# Designing a minibinder for RhaR

The target is the HTH-type transcriptional activator RhaR from Bacteroidota.

Target sequence: MSTGQLEIAENSPDKYLLEKMMKIVQLRYSDPLFNVSVFIEELGISRSLLHKKLQSLVGQSAGRFIRNYRLNKAKEIISIHPGMNISEVAYSVGFNDPKYFTRCFTKRYGVAPSVYSLNLHES

Starting binder: SLEEEFEEILKKIVEKQPHYKIVAESIEEKFKKLVEASKKGDKESAEKYFESIKFLANTMMPDPELSKEVEELIEKAEKILEKIVSQ

Here is the predicted structure of the unmutated complex.
């Protein structure tokens, strides 16, 4: 049995799953009630399979996969709308606690969201 | 060319971190569609493909060996999108 036939079968389902995961997160990220449990339900797979597949495909837990997308969107919003306050940004991308948002953003990007916004005006 | 440079970056990513093969293939597919949409002046489709490329590329951002490659992919995809604006 050729390795190519087996590889093609594995790649096709994984590519399909990755596409479905992306679509769901892109549609749902801004809803603060969207979480890993909802993600699993919409994907129609088990929690253990989702975690195994996300780890193998992107090296992330499901919670981190969602949160990192929210943070990426927040960074974009700050760049486009520098006058938008940081709490509004946090809520707009699906966080329900602006202080938690600020800690996560700072950890990921090395600067607080308010400082990032100020640097866009000065730099 | 910009297309050739993009493909070379994807090849380098898979060489460095083979477990990103599926992500890299998905990016390549989206990039080809982005280029096609750009040539047609289809701004709406091009923006969707660019957003997908950013999503996929950013899943690799935490990997310190790939941080430069991730940024370069996004920058080059953005340049393709910008060609529509300049038409």
């Amino acid at each position: 049995m050729s390795t190519g036939q087996l590889e093609i079968a594995e790649n096709s389902p994984d590519k399909y799953l990755l596409e479905k995961m992306m679509k769901i997160v892109q549609l749902r990220y801004s809803d603060p009630l969207f979480n890993v449990s909802v993600f699993i339900e919409e994907l129609g797979i088990s929690r253990s399979l989702l975690h195994k597949k996300l780890q193998s495909l992107v090296g992330q837990s499901a919670g981190r996969f969602i949160r990192n997308y929210r943070l990426n969107k927040a960074k974009e919003i700050i760049s486009i709308h520098p006058g938008m306050n940081i709490s509004e940004v946090a809520y707009s991308v699906g966080f329900n606690d602006p202080k938690y948002f600020t800690r996560c953003f700072t950890k990921r990007y090395g600067v607080a969201p308010s400082v990032y916004s100020l640097n866009l005006h000065e730099s | 060319s910009l297309e050739e440079e993009f493909e070379e970056i994807l090849k380098k990513i898979v060489e460095k971190q083979p477990h990103y093969k599926i992500v890299a293939e998905s990016i390549e597919e989206k990039f080809k569609k982005l280029v096609e949409a750009s040539k047609k002046g289809d701004k709406e489709s091009a923006e969707k493909y660019f957003e997908s490329i950013k999503f996929l590329a950013n899943t690799m951002m935490p990997d310190p060996e790939l941080s430069k490659e991730v940024e370069e992919l996004i920058e080059k995809a953005e340049k393709i999108l910008e060609k529509i604006v300049s038409q």

Every structure and binding outcome here is a computed prediction, not a measurement.

## Helix 2 and its neighbors

With I to L at position 22 and S to H at position 52, how does the design compare with the starting binder?

Prediction: It binds much worse. Binder I22 originally rests against target N11, D14, K15 and L57, while binder S52 grazes target M22 and Q26. The new design has no reliable modeled position on the target, so neither change can be singled out.

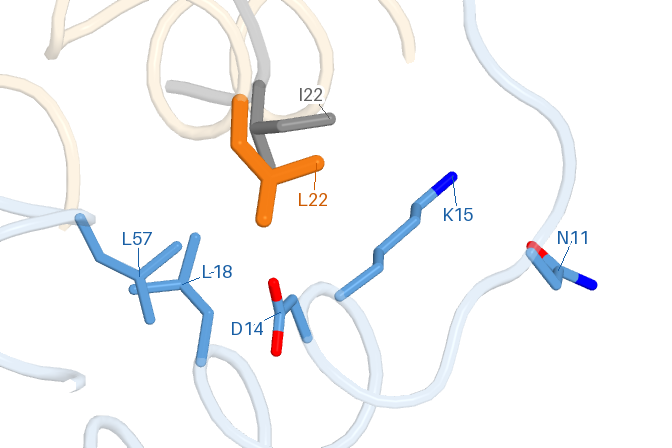
I to L at position 22 near target N11, D14, K15 and L57, with the old side chain gray, the new one orange and target residues blue. Only one of the repeated predictions is pictured each time, with dashes for its possible hydrogen bonds; the description keeps to bonds found in a majority of the models.

Which way does binding move with Y to S at position 20 and S to E at position 52?

Prediction: Downward. The binder's loop loses the contact between its Y20 ring and target V58, while E52 settles against target M22. Binder T59 also loses its hydrogen bond to target Q60. Either change could be responsible.

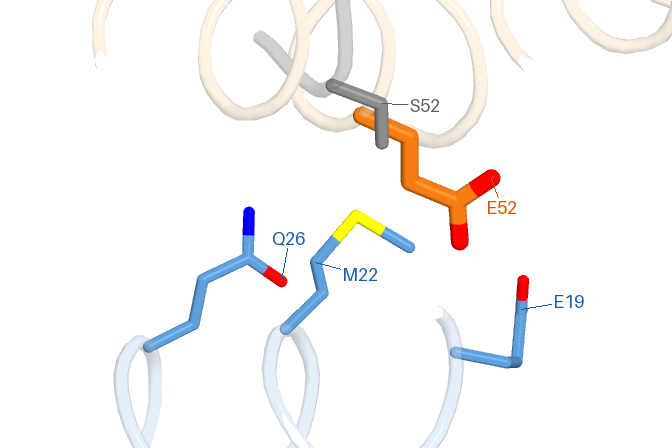
S to E at position 52, near target E19, M22 and Q26.

Do S to L at position 26 and M to Q at position 61 improve recognition?

Prediction: Yes, recognition improves. Where serine hardly reached the target, leucine lies against target K15, L18 and E19, plausibly burying more greasy surface. Binder Q61 turns a glancing contact with target R108 into a hydrogen bond. The pair shares the credit, and both changes enter the parent sequence.

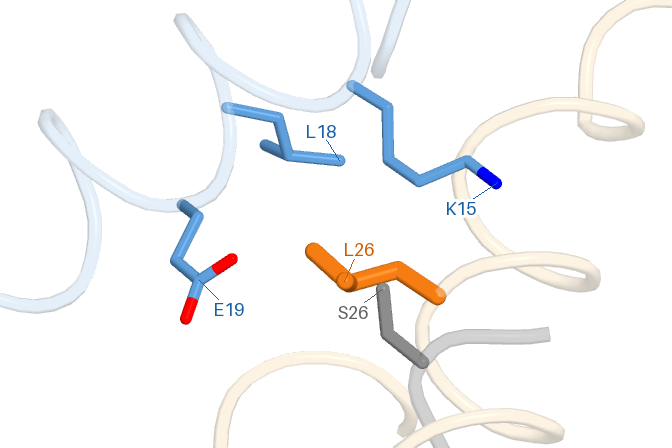
S to L at position 26, near target K15, L18 and E19.

Gain, loss or no change from E to R at position 29?

Prediction: A large loss. Binder E29 forms a salt bridge with target K15, whereas arginine only brushes target N11. That bridge apparently matters more than the glutamate's awkward closeness to target E19.

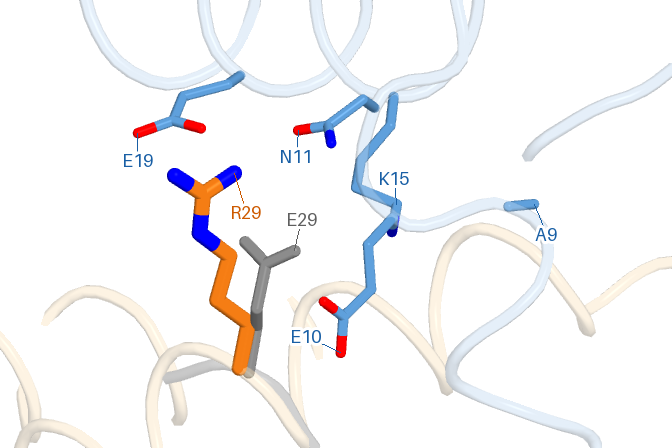
E to R at position 29, near target N11, K15 and E19.

## Along helices 2 and 3

Would a design with Q to E at position 61 bind better or worse than the parent sequence?

Prediction: Neither, it's about the same. The hydrogen bond to target R108 becomes a salt bridge. The cost of pulling water away from the new charge may offset the attraction. Q61 stays.

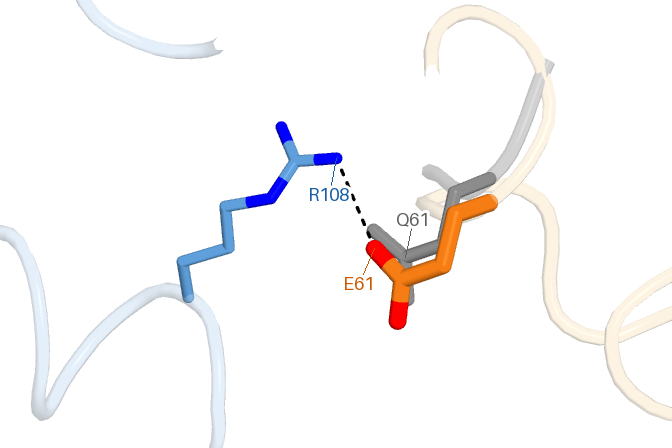
Q to E at position 61, near target R108.

In which direction do E to L at position 25 and Q to L at position 61 shift binding?

Prediction: No real shift. Binder E25 only skims target I8 and K15 in this parent sequence, and leucine finds no lasting contact. L61 gives up the hydrogen bond to target R108, which suggests that bond is dispensable. Neither change is kept.

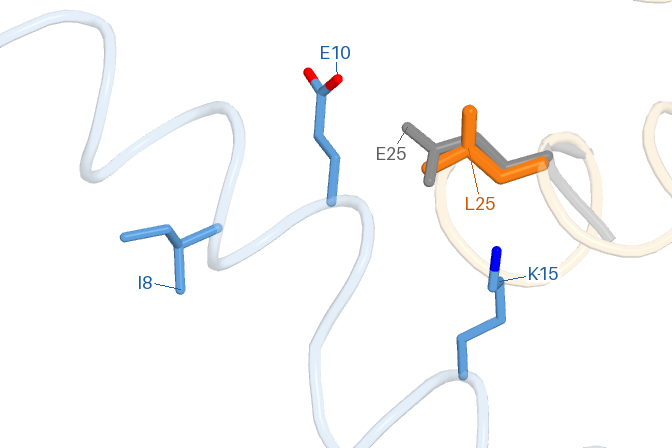
E to L at position 25, near target I8, E10 and K15.

Is the target recognized better with F to L at position 55?

Prediction: No, recognition worsens sharply. Binder F55, on helix 3, nestles among target M22, V25, Q26, F65 and Y69. Leucine retains only Y69. It is hydrophobic too, but probably too small to fill a pocket that suits a flat ring.

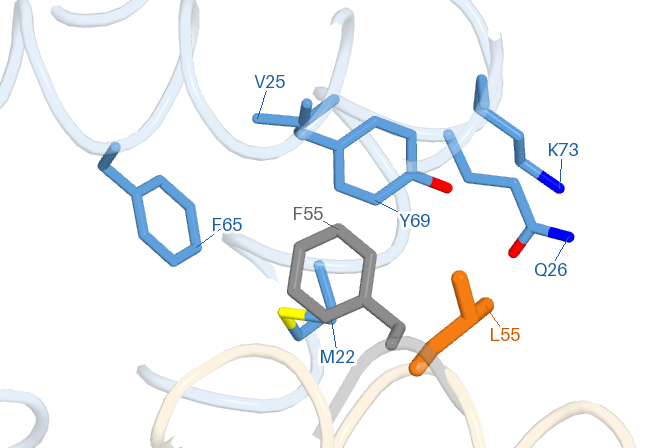
F to L at position 55, among target M22, V25, Q26, F65 and Y69.

Is L to F at position 26 a gain, a loss or neither?

Prediction: A large loss. The ring still meets target L18 and E19 but lacks leucine's contact with K15. Binder I22 also loses target K15, and binder L56 loses target M22. The extra bulk seems to disturb the surrounding fit.

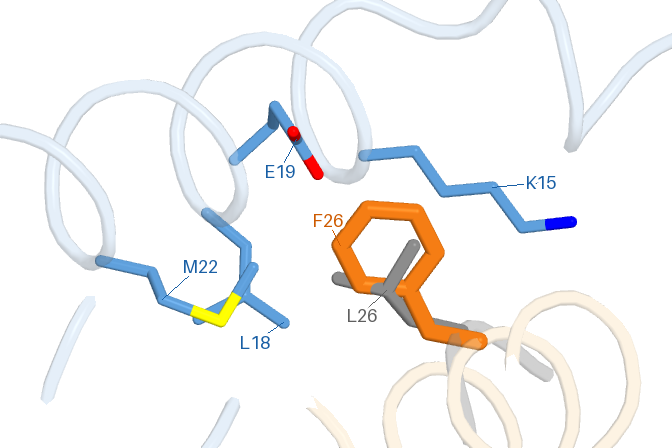
L to F at position 26, near target K15, L18, E19 and M22.

Does L to G at position 56 strengthen or weaken binding?

Prediction: Neither, it's about the same. Binder L56 sits against target L18 and M22, and glycine leaves just a faint touch on M22. Binder L26 picks up contact with that methionine, perhaps compensating. The parent sequence keeps L56.

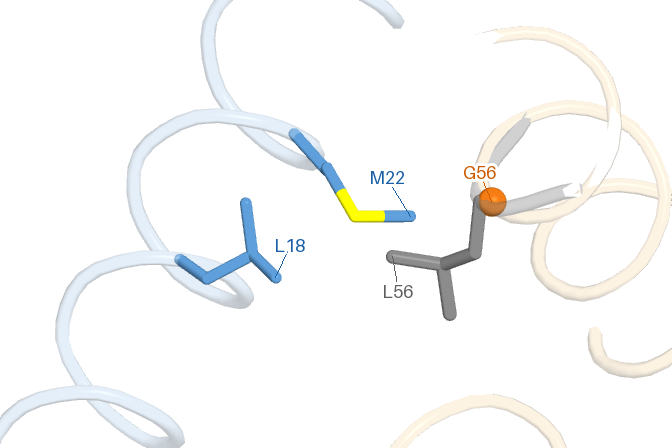
L to G at position 56, near target L18 and M22.

## The loop before helix 2 and the face of helix 3

Which way does H to R at position 19 take binding?

Prediction: Upward. Histidine in this binder loop merely brushes target S56 and L57. Arginine, longer and rich in hydrogen bond donors, bonds to the backbone of target Q55, likely securing this edge of the interface. R19 joins the parent sequence.

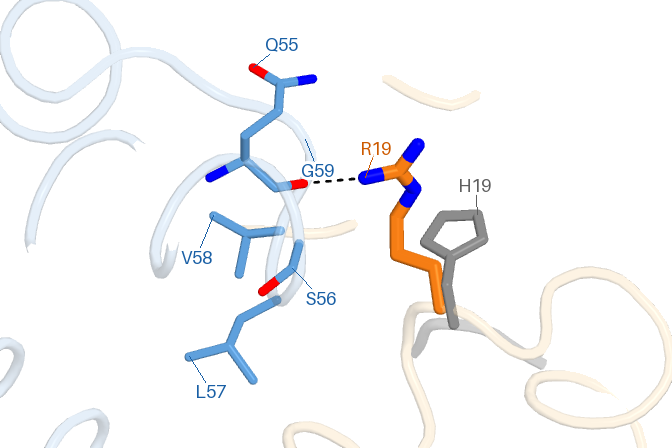
H to R at position 19, beside target Q55 through G59.

Does recognition improve with E to D at position 29 and F to Y at position 55?

Prediction: No, it worsens greatly. The binder's shorter D29 keeps the salt bridge to target K15 but no longer lies against it. Binder Y55 holds on to target M22, Q26 and Y69 while losing V25 and F65. Its hydroxyl may be unwelcome in the greasy pocket, though the paired changes leave the blame uncertain.

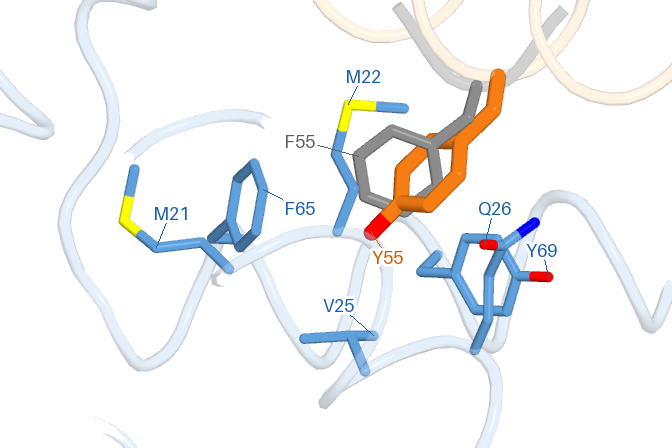
F to Y at position 55, among target M22, V25, Q26, F65 and Y69.

Gain, loss or no change from T to H at position 59?

Prediction: No change. Both binder residues make a backbone hydrogen bond to target Q60. Histidine trades contact with target V58 for F65 and Y69, adding a hydrogen bond to the F65 backbone. The exchange appears to be even, and T59 stays.

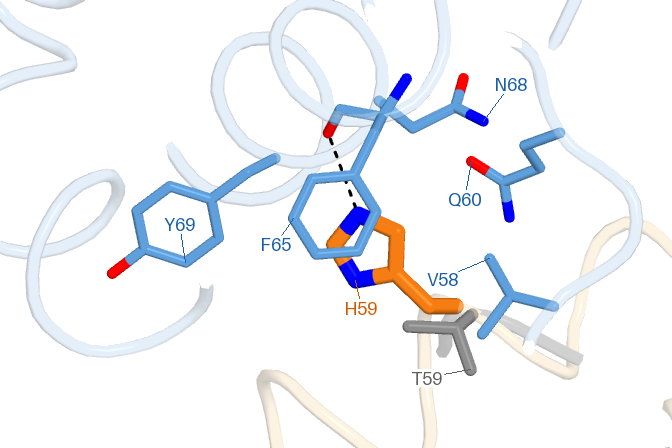
T to H at position 59, near target V58, Q60, F65 and Y69.

How does a design with R to M at position 19 and E to F at position 51 compare with the parent sequence?

Prediction: It binds much worse. Methionine cannot replace arginine's hydrogen bond to the target Q55 backbone. Binder F51 removes a negative charge near target E76 and lies against target Y69, N72 and K73, which looks attractive but does not rescue the design. The lost bond may contribute, but neither change is tested alone.

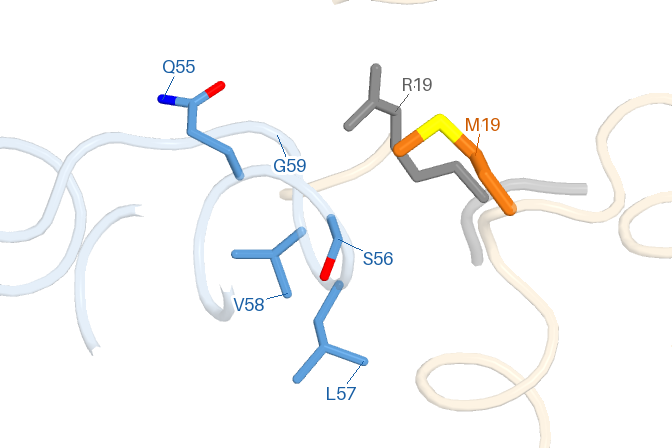
R to M at position 19, beside target Q55 through G59.

## Around target M22 and farther out

With R19 now in the parent sequence, which way does L to G at position 56 move binding?

Prediction: Neither way. Again the binder's leucine contacts with target L18 and M22 largely vanish, and binder L26 takes up contact with M22. The leucine at 56 seems replaceable in this background too, though it is retained.

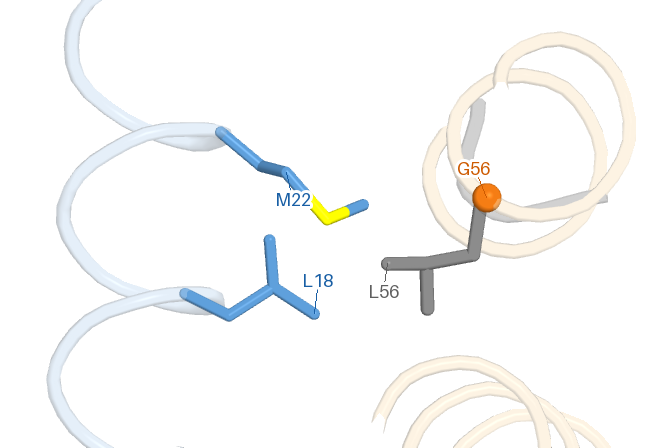
L to G at position 56, beside target L18 and M22.

Do S to R at position 52 and K to R at position 54 improve recognition?

Prediction: No, recognition worsens. Binder R52 touches target M22, as serine did, but brings a positive charge close to target K23. Binder R54 preserves the salt bridge to target E76 and adds close contact with it. Repulsion at position 52 is a plausible cause, though it is not isolated.

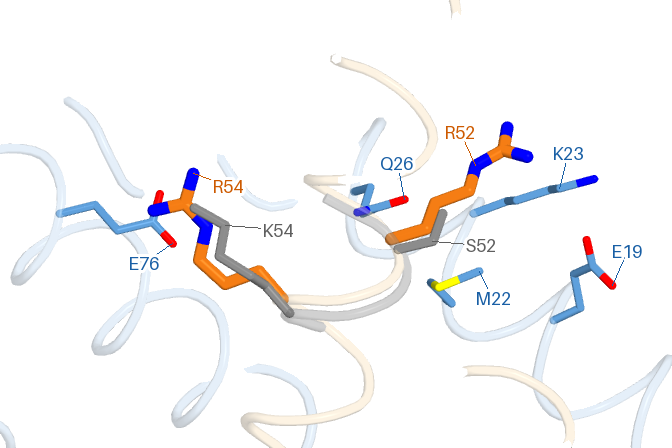
S to R at position 52 and K to R at position 54, near target M22, K23 and E76.

Gain, loss or no change from V to G at position 14 and D to S at position 42?

Prediction: No change. Binder position 14 is in helix 1 and position 42 is in a loop. Neither holds a lasting contact with the target before or after, which fits the flat result. Neither change is carried forward.

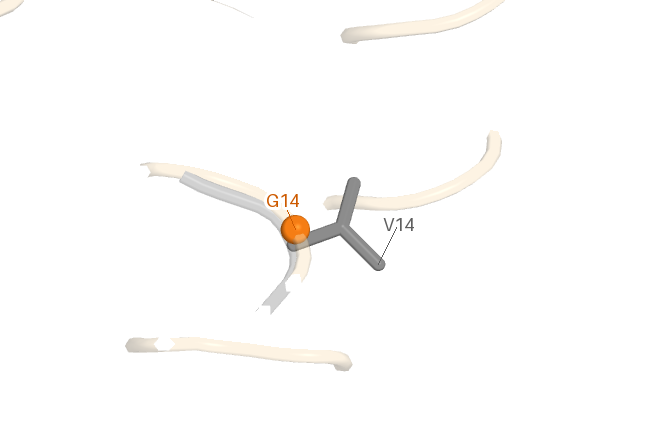
V to G at position 14, with no target residue close enough to draw.

## What RhaR wants from a binder

The best design has three changes: H to R at position 19, S to L at position 26 and M to Q at position 61. It has a confidently modeled interface and is predicted to bind better than the starting binder.

Final binder: SLEEEFEEILKKIVEKQPRYKIVAELIEEKFKKLVEASKKGDKESAEKYFESIKFLANTMQPDPELSKEVEELIEKAEKILEKIVSQ

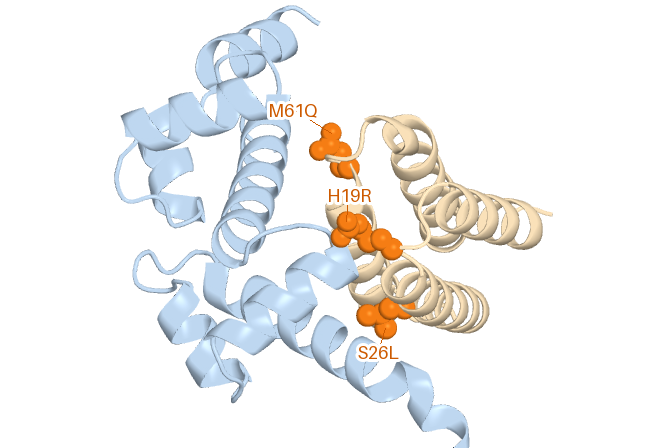
The final complex, with the target pale blue, the binder pale orange and the changed side chains as orange spheres.

The predictions favor phenylalanine at binder position 55, filling the pocket around target M22, V25, F65 and Y69. They also favor leucine at 26 against target L18 and E19, glutamate at 29 paired with target K15, and arginine at 19 reaching the target Q55 backbone.

Binder Y20, I22 and the small S52 look worth keeping, although they are only ever changed in pairs. Binder K30 and K54 form modeled salt bridges with target E19 and E76, but their importance is not tested directly. Positions 25, 56, 59 and 61 tolerate the replacements tried.

The predictions argue against shrinking binder F55, enlarging binder L26 to a ring or reversing the charge at 29. More tentatively, they discourage a hydroxyl on the ring at 55 and a positive charge near target K23.